The surface covered here belongs to TsaE, a tRNA threonylcarbamoyladenosine biosynthesis protein from Desulfovibrio. It combines helices bearing charged and hydrophobic side chains with loops containing proline and glycine. The binder is a nanobody, numbered sequentially along its chain rather than by an antibody scheme. All structures and binding effects are computed, not measured, and may be mistaken.

Target sequence: MASIILYSLEDTARFAEMLVKAVTADAKIRTLLLHGDLGSGKTTLTRFMALSLPGGSEAEVASPSFTLCNHYATVPPVLHCDLYHCAGSLPEELFEALDNPKVLNIIEWSELLPEQDRPEEYLDITLKACEEGRSLTIHAHGSRAEALLRHLRGQWPMRKA

Starting nanobody: QVQLVESGGGLVQAGGSLRLSCAASGYTDSINAMGWFRQAPGKEREGVAAMLDIGDTLLYADSVKGRFTISRDKGKNTVYLQMDSLKPEDTATYYCAAVYRLSKTERSQQWGQGTQVTVSS

Folding the sequences together gives this model.
């Protein structure tokens, strides 16, 4: 587990860039589960991650609440899902992507994804607004994800409040 | 701000090789990732290869893995795509793209004009 505070939009942009590059460097980790209330920063973090990959477009990156899932033609390809309004079965394309090591999955409101449907390796990220900016907590699931989280802690300078 | 120019395309027989170049100019110090994309007539543009963290992480599409190699000049202004064992299916216009920091909180991407690669049987 790691906990950090992102004090500014610049911190969010820098962290997103570091995070997405580290995740894509390990072919075994392809799922990021995002938790947090509306306005907590989930979509902002996702936008910066996608814009840090070649092929990203600011016009394309938006909350997928209306369509449930958006595809971004980046390298690697990104599937960005928002399960907030999911009333029934989860999209079939999500399950296909969860099994595909070539697609980076970023899933907002992921508490609606049953535990049995989650991949073996993933990062679980919770964002909360706080007085200083955004509080971000990361849990790793799987031995590869745990190693990646240790790597991230060594690269991100921890700042005092 | 950043300008990209591709070169190195052409006509080649199947099994042959080509080396594409993407020369960057302008605020090149702000570039932190580059990628190669291709688009065949009637198809959507697809990612081919990427270099993240200016060479720390190399990514390839499955269709080109083992045949294509992305690399860069140590001067950091030119990225290459070495294409070996070319197939007719590789025929497309190839584009490079650079991801760069426009400001502390803005990221942007710039695309080149494209260079044609045609692989004959």
């Amino acid at each position: 587990m790691a906990s950090i505070i992102l004090y500014s939009l610049e911190d969010t942009a820098r962290f997103a860039e570091m995070l997405v590059k580290a995740v894509t460097a390990d072919a075994k980790i392809r799922t990021l589960l995002l938790h947090g209330d509306l306005g907590s920063g989930k979509t902002t973090l996702t936008r910066f991650m996608a814009l840090s990959l070649p092929g990203g477009s600011e016009a394309e990156v938006a909350s997928p609440s209306f369509t449930l899932c958006n595809h971004y033609a980046t390298v690697p390809p990104v599937l960005h899902c928002d399960l907030y309004h999911c009333a029934g079965s989860l999209p079939e394309e999500l399950f296909e992507a969860l099994d595909n090591p070539k697609v980076l999955n970023i899933i907002e409101w992921s508490e609606l994804l049953p535990e049995q449907d989650r991949p073996e390796e993933y990062l679980d990220i919770t964002l909360k607004a706080c007085e200083e900016g955004r509080s971000l907590t990361i849990h790793a699931h799987g031995s590869r994800a745990e190693a990646l989280l240790r790597h991230l802690r060594g690269q991100w300078p921890m700042r005092k409040a | 701000q950043v300008q990209l120019v591709e070169s190195g395309g052409g006509l080649v027989q199947a099994g042959g090789s080509l080396r594409l170049s993407c020369a960057a100019s302008g605020y090149t110090d702000s570039i932190n990732a580059m990628g190669w994309f291709r688009q065949a007539p009637g198809k959507e543009r697809e990612g081919v290869a990427a270099m993240l963290d200016i060479g720390d992480t190399l990514l390839y599409a499955d269709s080109v893995k083992g045949r294509f190699t992305i690399s860069r000049d140590k001067g950091k202004n030119t990225v290459y795509l070495q294409m070996d064992s070319l197939k007719p299916e590789d025929t497309a216009t190839y584009y490079c793209a650079a991801v760069y920091r426009l400001s502390k909180t803005e990221r942007s991407q710039q695309w080149g004009q494209g260079t044609q690669v045609t692989v004959s049987s």

Mutations are always in the binder. Each variant is built from, and compared with, the best design so far, called the incumbent.

## Variant 1

In CDR1, N32 hydrogen-bonds to target E17 and, through backbone, to K21. In CDR2, L52 lies against target K21, L53 and P54. What does N32D/L52F do?

The pair is computed to be strongly unfavorable, and no reliable binding pose emerges. Aspartate may be repelled by E17, but its effect cannot be separated from the phenylalanine's.

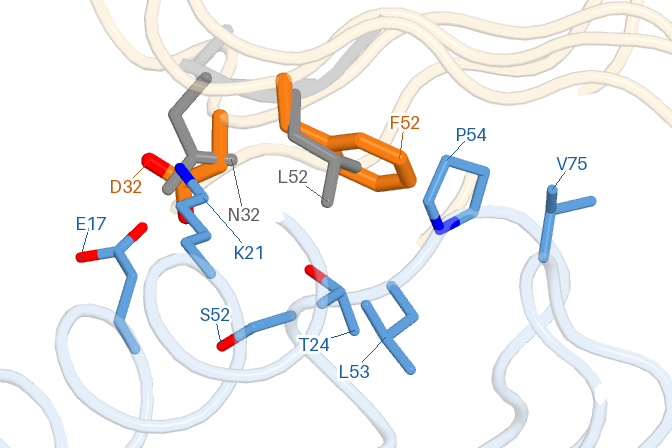
N32D/L52F laid onto the incumbent's pose near target E17, K21 and P54, with old side chains gray, new ones orange and target residues blue. Only one of the repeated predictions is pictured each time, with dashes for its possible hydrogen bonds; the discussion ignores those that don't recur across predictions.

## Variant 2

In CDR3, R101 forms a salt bridge with target E17, while Q109 hydrogen-bonds to the backbone of target L51, L53, G55 and G56. How does R101H/Q109T fare?

It is computed to be favorable and becomes the incumbent. H101 hydrogen-bonds to E17. T109 keeps the bonds to G55 and G56 and adds a backbone bond to target S57. Binder V99, R107 and W111 gain contacts with target L53, L51 and E58, respectively. The shorter side chains may let CDR3 settle closer, though neither can be credited alone.

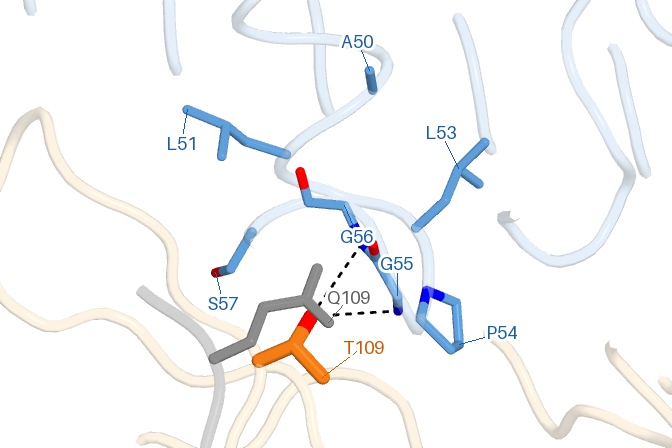
Q109T beside target G55, G56 and S57.

## Variant 3

G35, in CDR1, has no steady contact with the target. What comes of adding a methyl group with G35A?

The computed effect is favorable, and the mutation is kept. A35 rests against target P54, although binder F37 loses contact with target G55. The methyl probably fills a small gap beside the proline ring.

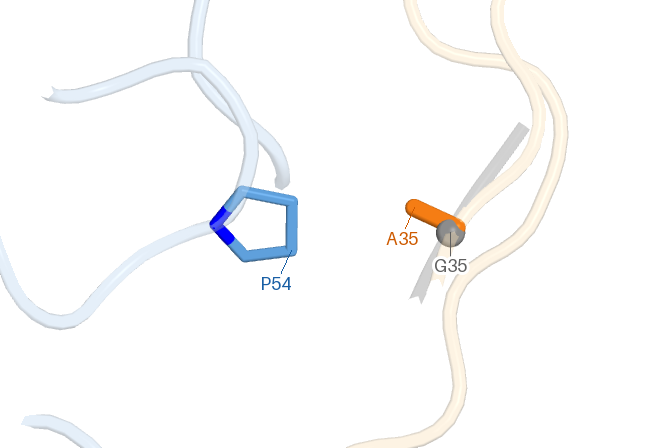
G35A next to target P54.

## Variant 4

Within CDR3, H101 hydrogen-bonds to target E17 and S108 to target S57. What happens with H101Y/S108G?

This variant is computed to be highly unfavorable, with no dependable placement on the target. Tyrosine may fit poorly beside E17, and glycine gives up a hydroxyl while loosening the loop. Either could be responsible.

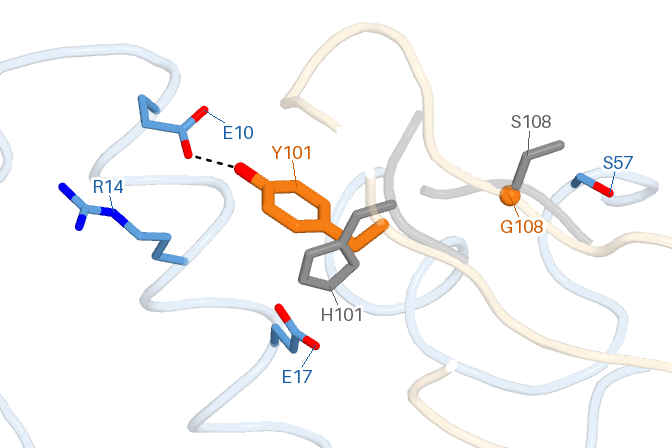
H101Y/S108G with target E10, R14, E17 and S57.

## Variant 5

R107 of CDR3 forms a salt bridge with target E17 and touches L51, and its neighbor S108 bonds to target S57. What is the effect of R107K/S108D?

The result is computed to be very unfavorable, and the binding arrangement is uncertain. Lysine keeps the charge but lacks arginine's broad hydrogen-bonding tip, while aspartate cannot donate a hydrogen bond as serine can. Both differences might matter.

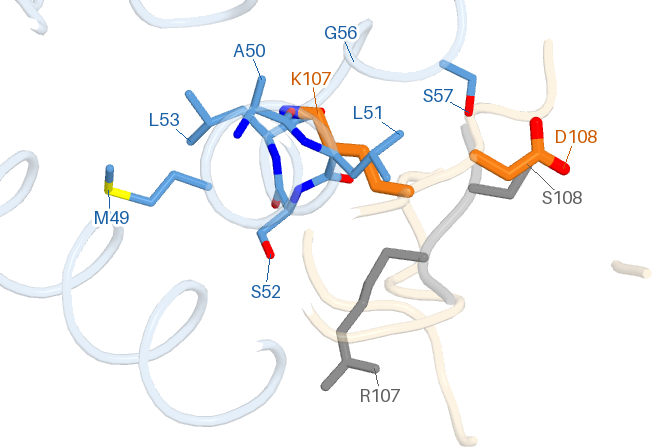
R107K/S108D placed on the incumbent's pose near target L51, S52 and S57.

## Variant 6

In CDR3, K104 lies against target E10, and T109 hydrogen-bonds along target G55, G56 and S57. Where does K104D/T109L lead?

It is computed to be strongly unfavorable. D104 still touches E10, now pairing like charges. L109 touches G55 but makes none of threonine's hydrogen bonds, and binder S108 and W111 lose theirs to target S57 and E58. Both repulsion and the lost polar contacts plausibly contribute.

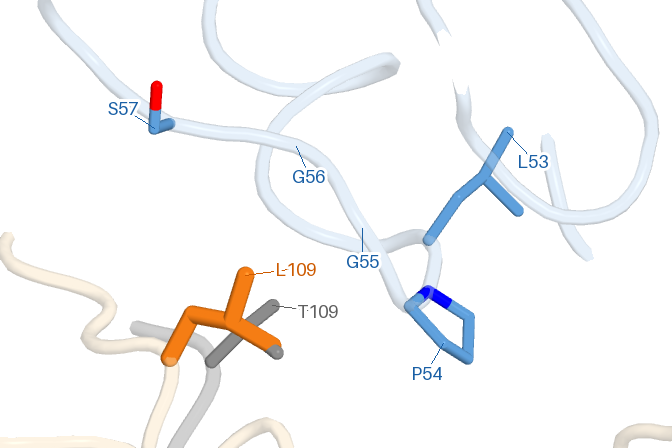
T109L alongside target G55, G56 and S57.

## Variant 7

D53 in CDR2 forms a salt bridge with target K21, and T109 bonds to the backbone around target G55. What about D53Y/T109L?

The calculation makes this highly unfavorable, yielding no trustworthy pose. Tyrosine removes the charge that complements K21, and leucine has no hydroxyl for the target backbone. The cost of each is unresolved.

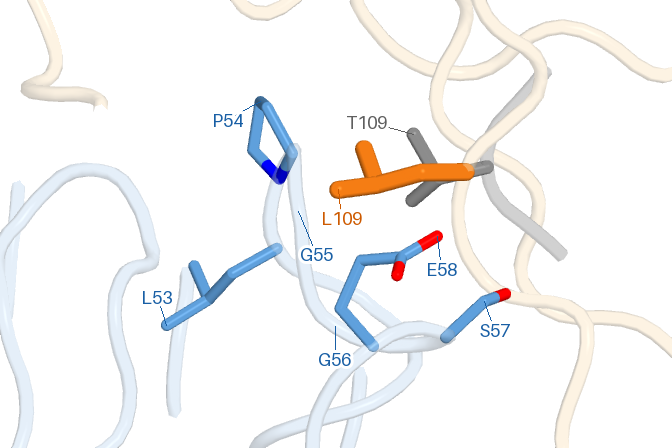
T109L overlaid on the incumbent's pose by target G55, G56 and S57.

## Variant 8

CDR3 presses V99 against target S52 and P54, and T105 against target L9 and E10. How does V99S/T105K compare?

It too is computed to be very unfavorable, without a well-defined complex. Serine probably covers P54 less well than valine. Lysine might pair with E10, but could also be too long for the space beside L9.

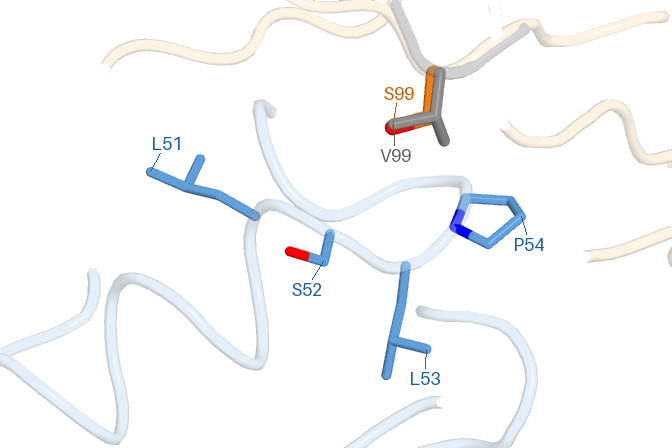
V99S set on the incumbent's pose near target S52, L53 and P54.

## Variant 9

A33 in CDR1 only grazes target P54, while L52 in CDR2 rests on it. What follows from A33V/L52E?

The computed outcome is strongly unfavorable, and the binder finds no convincing position. Glutamate would bring a charge against the nonpolar proline, and valine may need more room than position 33 offers.

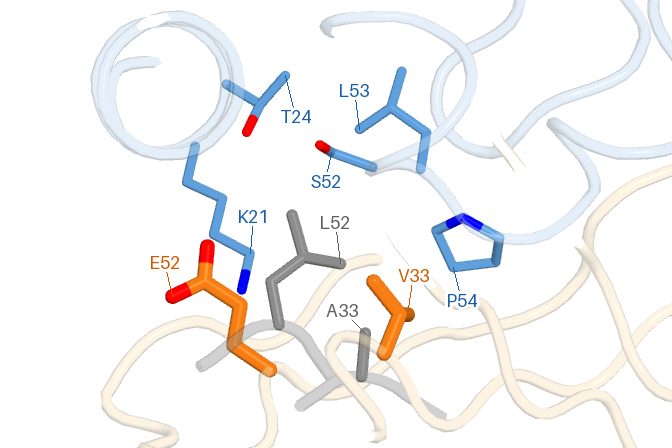
A33V/L52E laid onto the incumbent's pose near target K21, L53 and P54.

## Variant 10

T57 in CDR2 touches target A25, and T109 bonds to the backbone of target G55 and G56. What if T57V/T109I makes both nonpolar?

The pair is computed to be highly unfavorable, leaving the pose in doubt. Both replacements keep threonine's branching but drop its hydroxyl. That probably costs more at 109, where hydrogen bonds are at stake, though neither mutation is tested alone.

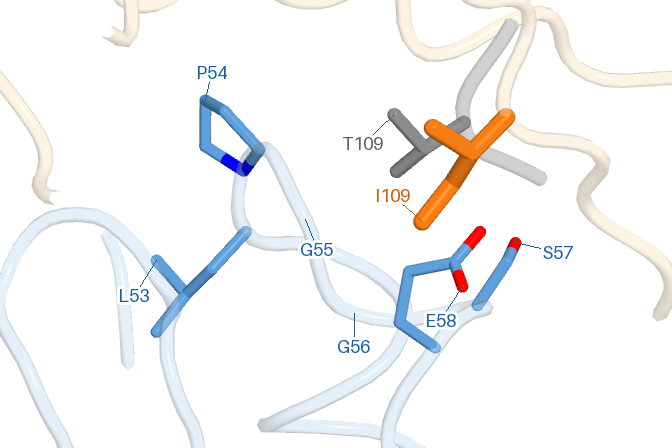
T109I superimposed on the incumbent's pose by target G55, G56 and S57.

## Variant 11

In CDR2, D53 pairs with target K21 and L59 lies against target V75. What does shortening both with D53A/L59V achieve?

A very unfavorable effect is computed, with no reliable pose. Alanine cannot form the salt bridge, and valine may fall short of V75, so CDR2 could lose its hold in both places.

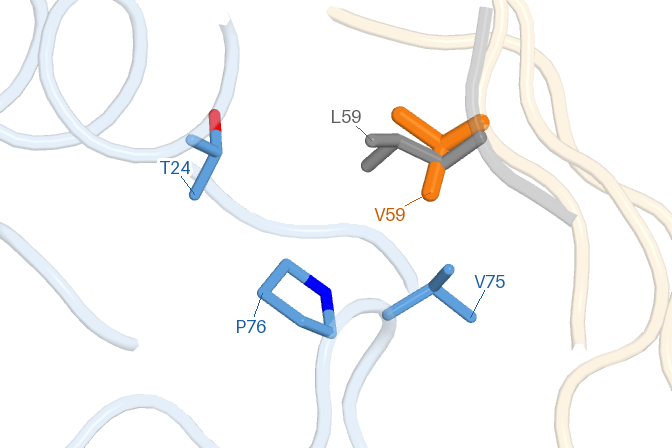
L59V placed on the incumbent's pose near target T24, V75 and P76.

## Variant 12

V99 sits against target S52 and P54, with T109 beside target G55 and G56. How does V99G/T109E turn out?

It is computed to be strongly unfavorable, and no credible complex results. Glycine removes a hydrophobic side chain and may loosen CDR3. The share owed to glutamate is unclear.

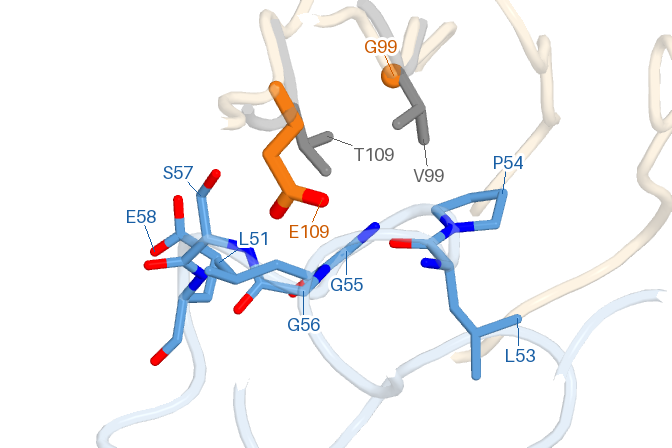
V99G/T109E overlaid on the incumbent's pose near target P54, G55 and G56.

## Variant 13

N32 hydrogen-bonds to target E17, and L52 lies on target P54. What does N32T/L52Y bring?

This combination is computed to be favorable and takes over as incumbent. T32 only brushes E17 and K21, but Y52 spreads across target K21, T24, L53 and P54 and hydrogen-bonds to the backbone of V75. Binder H101 also gains packing against E17.

The contacts point to tyrosine, though it is not isolated. Phenylalanine in variant 1 lacked the hydroxyl and came with an aspartate near E17, and either difference could explain the contrast.

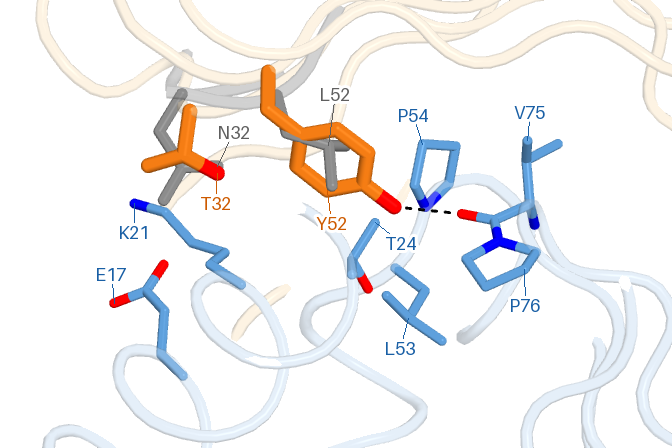
N32T/L52Y among target E17, K21, T24, P54 and V75.

## Variant 14

T105 touches target L9 and E10. What changes when T105S removes its methyl group?

The mutation is computed to be about neutral, so the incumbent keeps T105. Serine touches the same residues, suggesting that the methyl adds little.

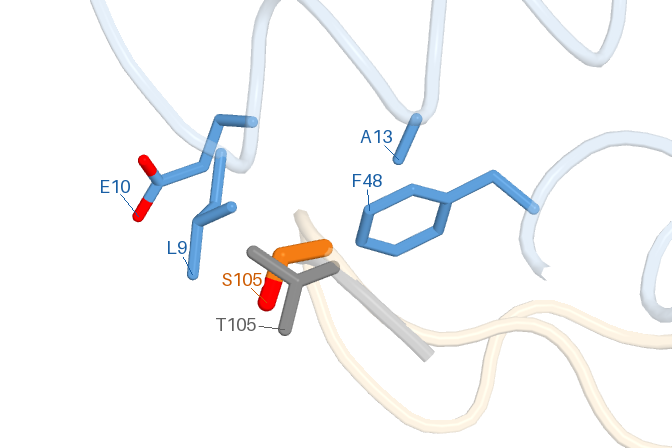
T105S near target L9, E10, A13 and F48.

## Variant 15

R107 now lies along target A13, L51 and S52 and forms a salt bridge with E17. What is the effect of R107Q?

The change is computed to be unfavorable. Q107 hydrogen-bonds to E17 and S52 and still touches L51, but the salt bridge and A13 contact disappear. Binder H101 also loses its packing on E17, and S108 its bond to target S57. Arginine's reach and charge both seem useful, consistent with the poor result for the lysine-containing variant 5.

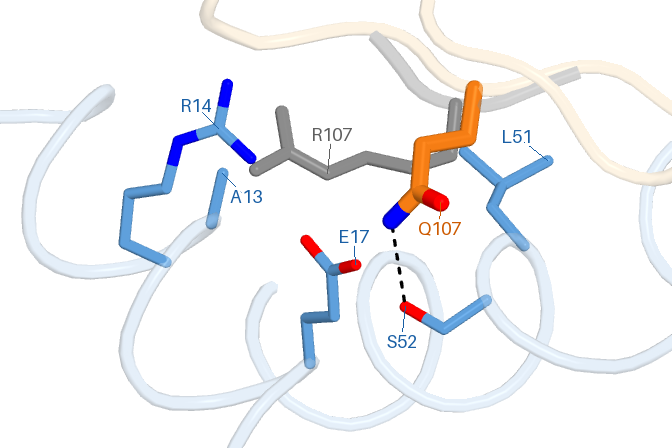
R107Q among target A13, E17, L51 and S52.

## Variant 16

Y52 spans target K21, T24, L53 and P54 and bonds to V75, while T109 bonds along target G55, G56 and S57. How does Y52L/T109E fare?

The pair is computed to be unfavorable and is not kept. L52 touches only P54. E109 hydrogen-bonds to G55, G56 and S57, so glutamate can be accommodated, which turns suspicion in variant 12 toward V99G. Losing tyrosine's contacts is the likelier cost here, although binder V99, H101 and R107 also lose some packing.

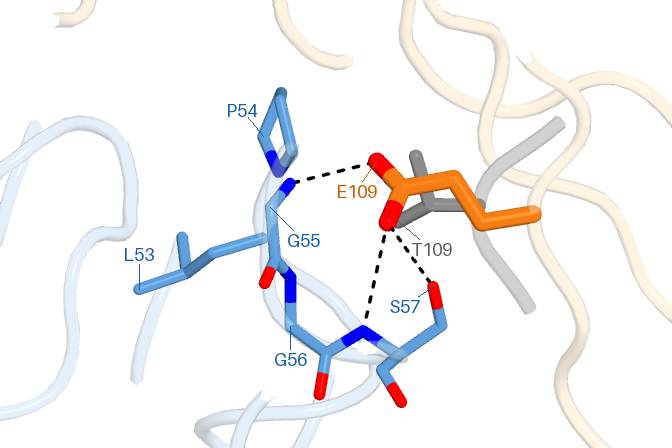
T109E beside target P54, G55, G56 and S57.

## What the target wants

The best design is variant 13, carrying N32T/G35A/L52Y/R101H/Q109T. Its predicted binding is far more favorable than the starting nanobody's, and its interface is modelled with confidence.

Final nanobody: QVQLVESGGGLVQAGGSLRLSCAASGYTDSITAMAWFRQAPGKEREGVAAMYDIGDTLLYADSVKGRFTISRDKGKNTVYLQMDSLKPEDTATYYCAAVYHLSKTERSTQWGQGTQVTVSS

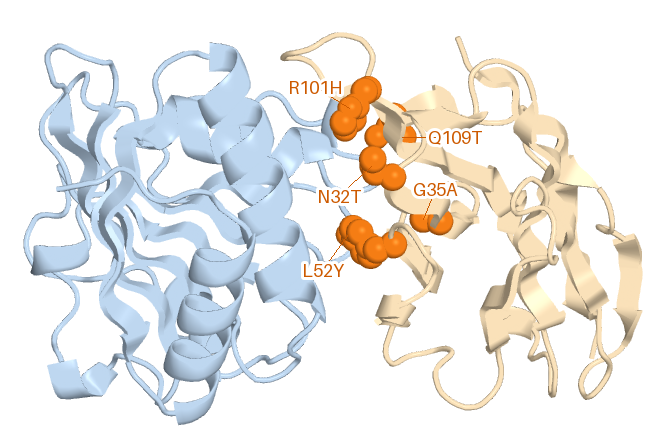
The final complex, with the target pale blue, the binder pale orange and side chains that differ from the start shown as orange spheres.

The predictions favor nonpolar cover for target P54, supplied by binder A33, A35, F37 and V99. They also favor tyrosine at binder position 52, whose ring meets that proline while its hydroxyl can reach the backbone of target V75. Binder L59 extends this patch over target T24, V75 and P76.

Along target G55, G56 and S57, the favored designs offer small hydrogen-bonding side chains, binder S108 and T109, with W111 bonding to target E58. Complementary charges surround these contacts: binder R107, accompanied by H101, meets target E17, while binder D53, D62 and E106 meet target K21, K102 and R47, respectively. Binder position 105 accepts threonine or serine.

The predictions argue against replacing R107 with glutamine. Less certainly, because the evidence comes from paired mutations, they discourage nonpolar residues at binder position 109, shrinking V99, removing the charge of D53, and placing acids beside target E10, E17 or P54.